# Nanobody substitutions against a Eubacteriales sporulation protein

The target is a sporulation protein from Eubacteriales, or possibly one domain of it.

Target sequence: MQLPFNHNSLYDVPDVTPDIKKSSSKITIHDNHIIYIENYKCIISCSDTRILVKTKKNTISINGICLKIEYYCPEELKISGNILYINYE

Starting nanobody, numbered sequentially along the chain: EVQLLESGGGEVQPGGSLRLSCAASGFTFSLYDMSWYRQAPGKQREWVSTINSKGFPVYAESVKGRFTISRDNAKNTLYLQMSSLRAEDTAVYYCATSDRRRAAINDPDSFDYWGQGTLVTVKP

The two are predicted to dock like this:
């Protein structure tokens, strides 16, 4: 559940809370070697140094060494390896 | 017993196109993730693309935008449409599959079943 208060409360709109959870992706990182991405749209491309993932709002670039996609399904994907940095593009 | 049989390889000029097929039998094809790998002379086997049982594709960065993986579950057949072929695409192409829960795509040691391969040669 997302709080109605957020960083973009500039507009004083009653809120947009009902849609935030459906439209957002969740990234969980374990010690720079495992990433879970939930609620993504597709995996754009994959190499052992870069994995590109499309979400509803963004493209996420996972960059590292010896990256592998351990599994993926409609709800989540699991990436392992030595993760160096993550960009939103 | 699981059987995978690739076909469609051949010689092609640079910039050309080929469509590879992999006929599958001995398992419930629609429930399995399916992958293409390739191996150039003197090199290790390289992951090309995977399509999971729900039809979601993933591509190696080197082939993204040029290759399209697809599956026809009614015909138990996996396809790879290759376009804009380059000399570095010359390789024996293999289809592969593994246990659904253990498919670490882009890791060939995770795959239990392999076809015999089909040769693709892109002329210099």
């Amino acid at each position: 559940m997302q709080l109605p208060f957020n960083h973009n409360s500039l507009y004083d709109v009653p809120d947009v809370t009902p849609d935030i959870k459906k439209s957002s992706s969740k990234i969980t990182i374990h010690d720079n070697h495992i990433i879970y991405i939930e609620n993504y749209k597709c995996i754009i491309s994959c190499s052992d140094t870069r994995i590109l993932v499309k979400t509803k709002k963004n493209t996420i670039s996972i960059n590292g060494i010896c990256l592998k996609i351990e599994y993926y399904c409609p709800e989540e994907l699991k990436i392992s390896g030595n993760i160096l940095y993550i960009n939103y593009e | 017993e699981v059987q995978l049989l690739e076909s469609g390889g051949g010689e092609v000029q640079p910039g050309g196109s080929l469509r590879l097929s992999c006929a599958a039998s001995g398992f419930t094809f629609s429930l399995y993730d399916m992958s293409w790998y390739r191996q150039a002379p003197g090199k290790q086997r390289e992951w090309v693309s995977t399509i999971n049982s729900k039809g979601f594709p993933v591509y190696a960065e080197s082939v993204k935008g040029r290759f399209t993986i697809s599956r026809d579950n009614a015909k138990n057949t996996l396809y790879l449409q290759m376009s804009s072929l380059r000399a570095e695409d010359t390789a024996v192409y293999y289809c592969a599959t593994s246990d659904r829960r253990r498919a670490a795509i882009n890791d060939p040691d995770s795959f239990d079943y392999w076809g015999q391969g089909t040769l693709v040669t892109v002329k210099p």

All structures and binding effects described here come from computer modelling rather than measurement.

1. Q: What does D107W, in the nanobody's CDR3 loop, do to the starting design? A: The predicted effect is negative. Asp107 rests against the target's Lys68 and forms a salt bridge with it, whereas the tryptophan mutant cannot be placed reliably on the target. The large ring may be hard to accommodate, although this mutant alone cannot separate added bulk from lost charge. The starting sequence remains the working design.

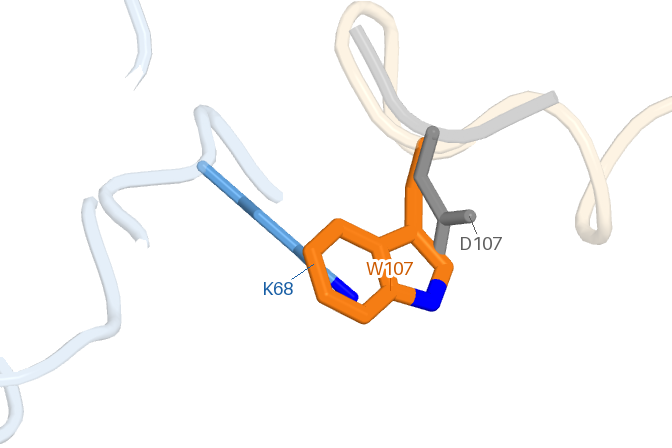
D107W overlaid on the earlier design's pose near target Lys68, with the old side chain in gray, the new one in orange and the target in blue. Each close-up shows one of several predicted models, with close polar atoms joined by dashes; the discussion ignores those that don't recur across predictions.

2. Q: How does A103G, also in CDR3, fare? A: It scores above the working design and is carried forward. Ala103 only grazes the target's Ile69 and Glu70, and Gly103 keeps just the faint contact with Glu70. No new interaction explains the gain. One possibility is that glycine, which allows more backbone angles than alanine, lets the loop settle more comfortably.

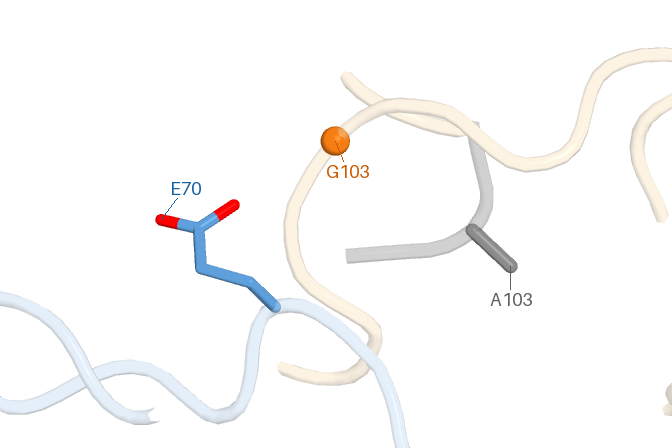
A103G beside target Glu70, with the old binder overlaid on the new pose.

3. Q: What happens with F56L in CDR2? A: Predicted affinity is much higher. In the working design, Phe56 makes a backbone hydrogen bond to the target's Tyr72 and lies against Pro74. Leucine keeps that bond while fitting against Tyr72, Cys73 and Pro74 together, and the nanobody's Asn52 gains a hydrogen bond to the Tyr72 backbone. A smaller, branched side chain seems to follow this surface better than a flat ring does. Leu56 joins the working design.

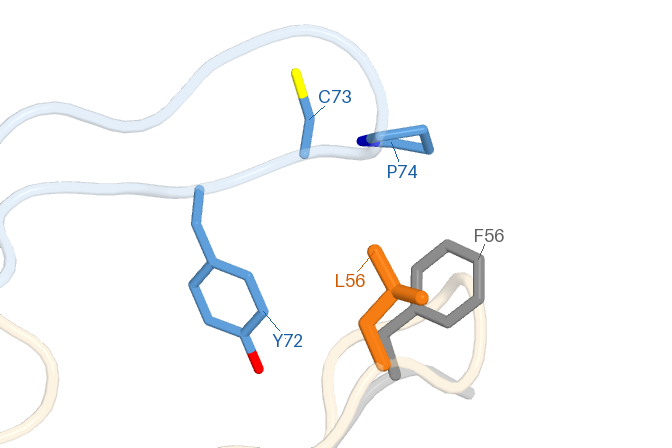
F56L with target residues Tyr72, Cys73 and Pro74.

4. Q: What is the effect of D107S in CDR3? A: The substitution is predicted to be tolerated, with little change either way. By this stage Asp107 only brushes the target's Lys68, and serine does the same. The negative charge therefore looks dispensable in this background, which suggests that tryptophan's earlier difficulty had more to do with size. The working design keeps Asp107.

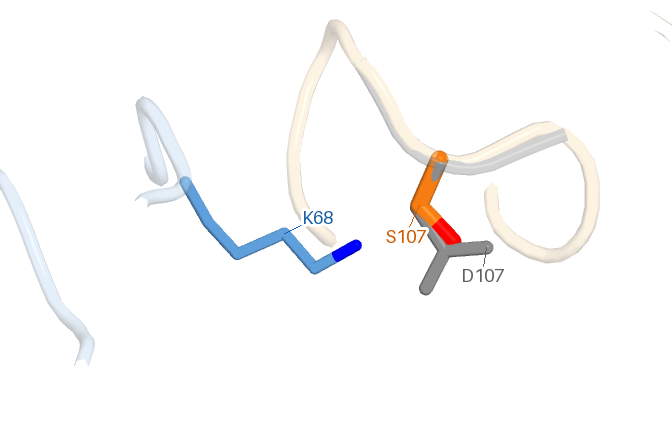
D107S next to the target's Lys68.

5. Q: How does the design respond to I105F in CDR3? A: This mutant is a far poorer predicted binder. Ile105 nestles against the target's Ile69 and Tyr72 and forms a backbone-to-backbone hydrogen bond with Ile69. Phenylalanine still touches both residues, but that bond disappears, as does one between the nanobody's Glu61 and the target's Ser47. The ring probably pushes the loop away from the target strand and shifts the wider interface. Ile105 stays.

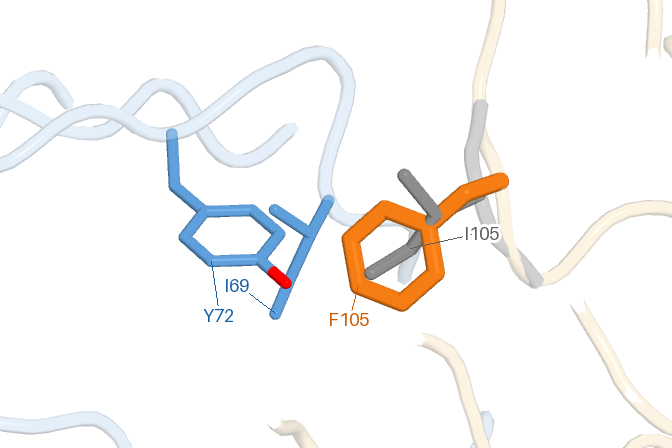
I105F with Ile69 and Tyr72 of the target.

6. Q: Where does V58I, in CDR2, rank? A: It scores far below the working design. Val58 sits against the target's Ile43 and Tyr72, and isoleucine keeps both contacts while also reaching Ile69. The contacts alone do not explain the drop. Valine may already fill the available space, so that even one more carbon causes crowding. The substitution is not kept.

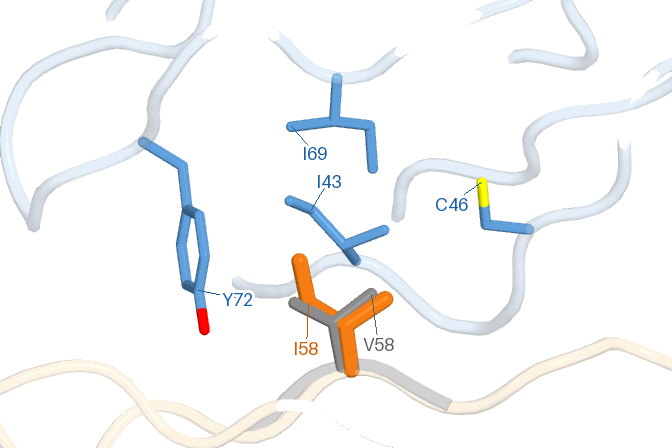
V58I among target residues Ile43, Cys46, Ile69 and Tyr72.

7. Q: What does N52H do in CDR2? A: Predicted affinity is about the same. Asn52 lies against the target's Tyr72, hydrogen bonding both through its own backbone and to the backbone of Tyr72. Histidine preserves this arrangement and adds a contact with Cys73. Its compact polar ring appears to be an adequate stand-in for the amide, but the extra contact brings no clear benefit, and Asn52 is retained.

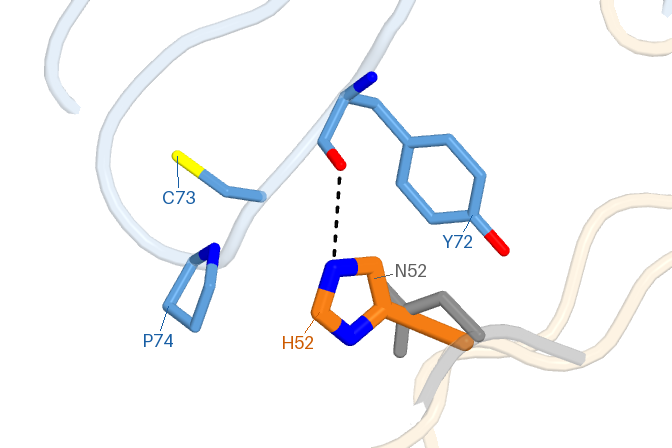
N52H alongside the target's Tyr72, Cys73 and Pro74.

8. Q: What comes of V58W in CDR2? A: It is predicted to be severely damaging. Valine's contacts with the target's Ile43 and Tyr72 give way to a complex with no dependable arrangement, so the tryptophan's own contacts cannot be read. Taken with the isoleucine result, this suggests a tight hydrophobic site with little room beyond valine. The working design is unchanged.

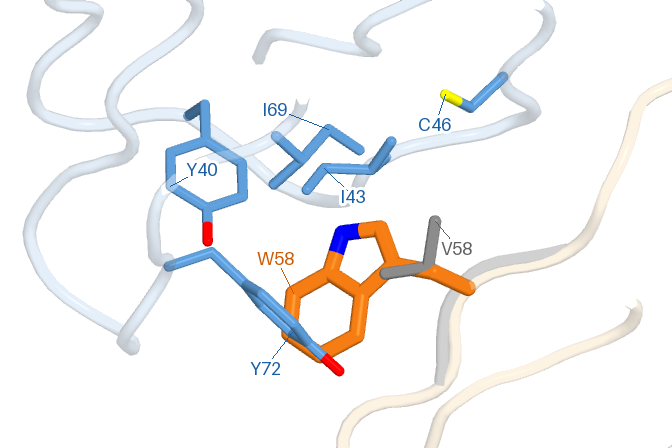
V58W overlaid on the earlier design's pose, with target Tyr40, Ile43, Cys46, Ile69 and Tyr72.

9. Q: How does G103P in CDR3 compare with the working design? A: The predicted effect is strongly negative. Glycine and proline both make only glancing contact with the target's Glu70, but with proline the neighbouring nanobody residue, Ala104, no longer rests on the target's Lys68. Proline's ring restricts the backbone and may reshape the loop. Since glycine also outperforms alanine, backbone freedom is a plausible requirement here, and Gly103 stays.

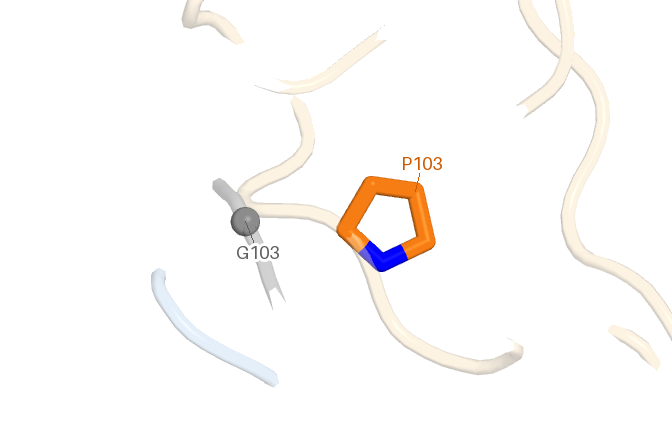
G103P, with no target residue near enough to be drawn.

10. Q: What is the outcome of N52W in CDR2? A: Predicted affinity is much lower. Asparagine supplies close contact and hydrogen bonds at the target's Tyr72, while the tryptophan mutant yields no trustworthy binding geometry. Histidine is tolerated here, so a ring as such is unlikely to be the problem. Tryptophan's larger, less polar double ring probably cannot fit while maintaining those bonds. Asn52 remains.

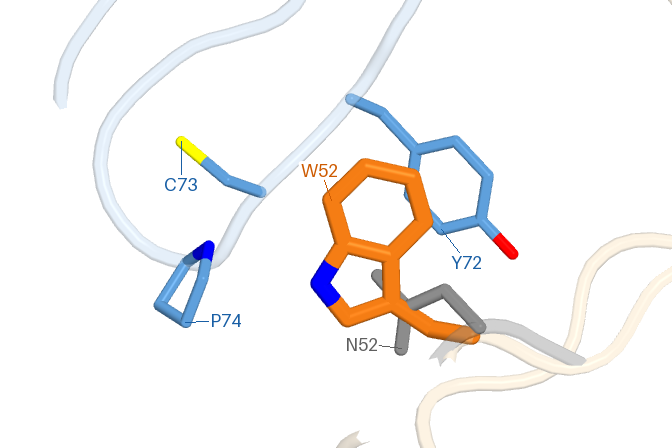
N52W overlaid on the earlier design's pose beside target Tyr72, Cys73 and Pro74.

11. Q: What follows from N106L in CDR3? A: The mutant scores far below the working design and is set aside. Asn106 hydrogen bonds to the target backbone at Leu67 and Ile69 and leans on Lys68. Leucine is similar in size, but its side chain cannot form hydrogen bonds, and it contacts the target's Cys46 and Ser47 instead. The nanobody also loses the bond from its Glu61 to Ser47 and the contact from its Lys64 to Ser45. The amide thus seems to help position more than its own loop.

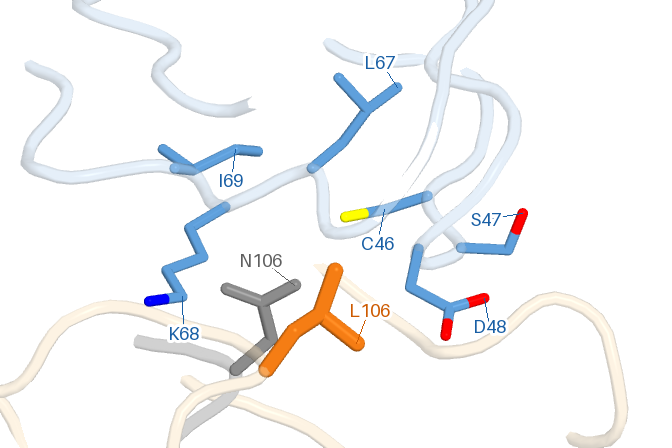
N106L with target residues Cys46, Ser47, Asp48, Leu67, Lys68 and Ile69.

12. Q: How does F111Y, further along CDR3, turn out? A: The mutant is a better predicted binder, and Tyr111 is carried forward. Neither phenylalanine nor tyrosine makes lasting contact with the target, so direct interactions do not account for the result. The added hydroxyl might influence how CDR3 sits against the rest of the nanobody, but that is conjecture.

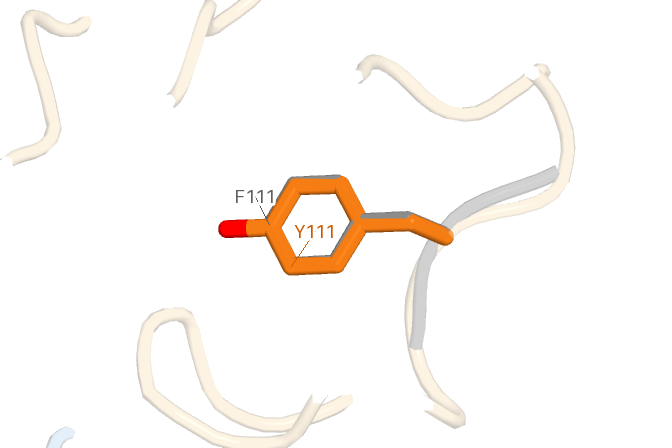
F111Y, with no target residue within drawing distance.

13. Q: What does S98K do near the start of CDR3? A: It scores about level with the working design. Neither the small serine nor the long, positively charged lysine engages the target consistently. Elsewhere, the nanobody's Lys54 loses its contact with the target's Pro74 at no evident cost, which suggests that this contact is a minor one. Ser98 is retained.

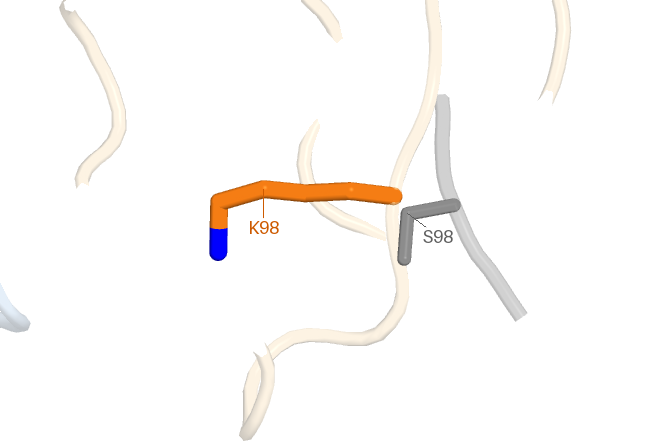
S98K, with no target residue close enough to appear.

14. Q: What is the result of N106Y in CDR3? A: The substitution is predicted to be highly damaging. Asparagine bonds to the backbone of the target's Leu67 and Ile69 and touches Lys68, but with tyrosine no convincing complex emerges. Tyrosine can form hydrogen bonds, though its hydroxyl sits much further out, at the end of a bulky ring. Together with the leucine result, this points to a need for a short polar side chain, and Asn106 stays.

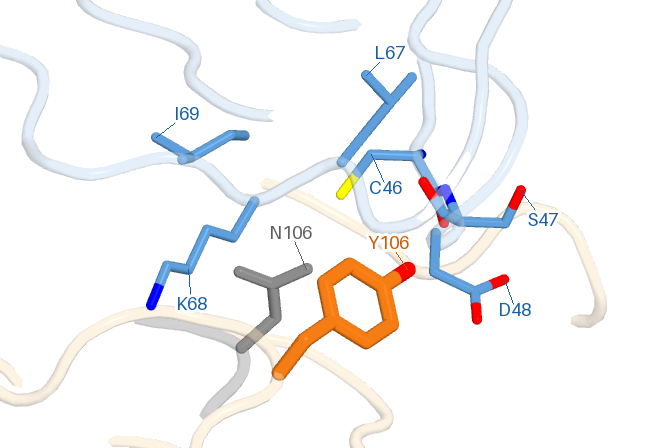
N106Y overlaid on the earlier design's pose, with target Cys46, Ser47, Asp48, Leu67, Lys68 and Ile69.

15. Q: How does Y32R in CDR1 fare? A: The predicted effect is roughly neutral. Tyr32 has no persistent contact with the target, and arginine gains none. Exchanging an aromatic side chain for a charged one presumably matters little because this position lies outside the modelled interface. The working design keeps Tyr32.

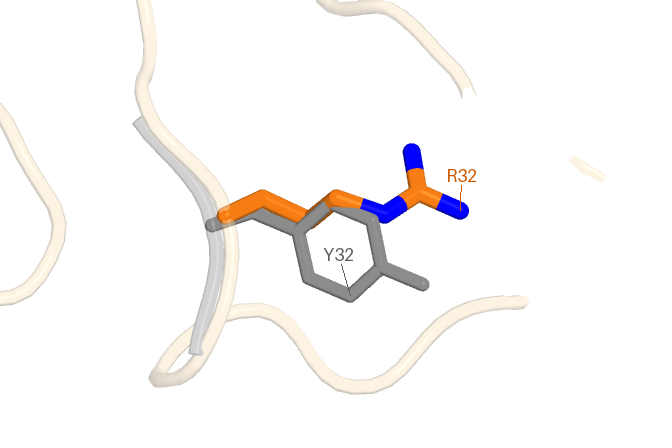
Y32R, with no target residue near enough to be shown.

16. Q: What does V58I do in CDR2 now that the working design carries Tyr111? A: Predicted affinity is again much lower. As before, isoleucine adds the target's Ile69 to valine's contacts with Ile43 and Tyr72. Seeing the same result in both backgrounds supports the inference that space is limited here, and shows that touching more of the target need not mean fitting it better. Val58 is kept.

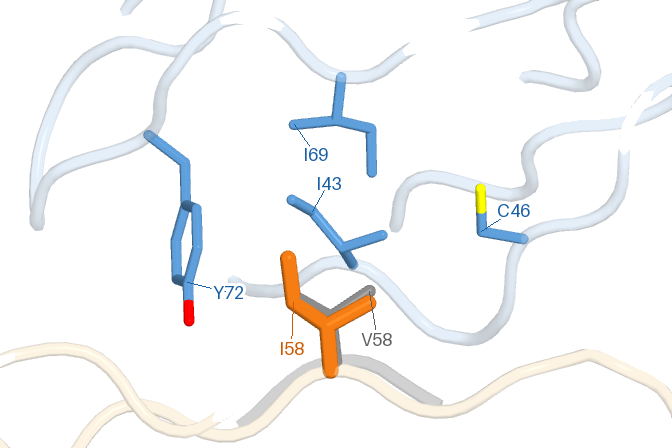
V58I with the target's Ile43, Cys46, Ile69 and Tyr72.

The best design overall combines A103G, F56L and F111Y. It is a far better predicted binder than the starting nanobody, and its interface is modelled with confidence.

Final sequence: EVQLLESGGGEVQPGGSLRLSCAASGFTFSLYDMSWYRQAPGKQREWVSTINSKGLPVYAESVKGRFTISRDNAKNTLYLQMSSLRAEDTAVYYCATSDRRRGAINDPDSYDYWGQGTLVTVKP

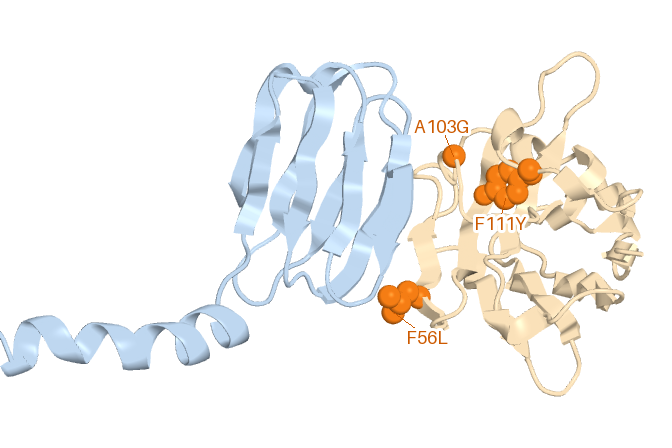
The whole final complex, with the target in pale blue, the nanobody in pale orange and the side chains that differ from the start as orange spheres.

Against this target, the predictions favor a binder that hydrogen bonds to the backbone in and around the target's strands and fits compact side chains against them. In CDR3, that means isoleucine at 105, pairing with the target's Ile69, and asparagine at 106, reaching the backbone of Leu67 and Ile69. In CDR2, it means valine at 58 against the target's Ile43 and Tyr72, leucine at 56 along Tyr72, Cys73 and Pro74, and a modestly sized polar residue, asparagine or histidine, at 52.

The modelled interface also includes nanobody residues that no mutant tests. Tyr59 and Glu61 pair backbone to backbone with the target's Cys46, and the nanobody's Trp47 rests against that same cysteine. Glu61 also hydrogen bonds to the target's Ser47 and forms a salt bridge with Arg50, while the nanobody's Lys64 engages the target's Ile44 and Ser45.

Away from the closest contacts, the predictions prefer glycine at binder position 103 and tyrosine at 111, and they tolerate Arg32, Lys98 and Ser107 individually. They disfavor proline at 103, leucine or tyrosine at 106, and above all extra bulk at the interface: tryptophan at 52, 58 or 107, phenylalanine at 56 or 105, and even isoleucine at 58.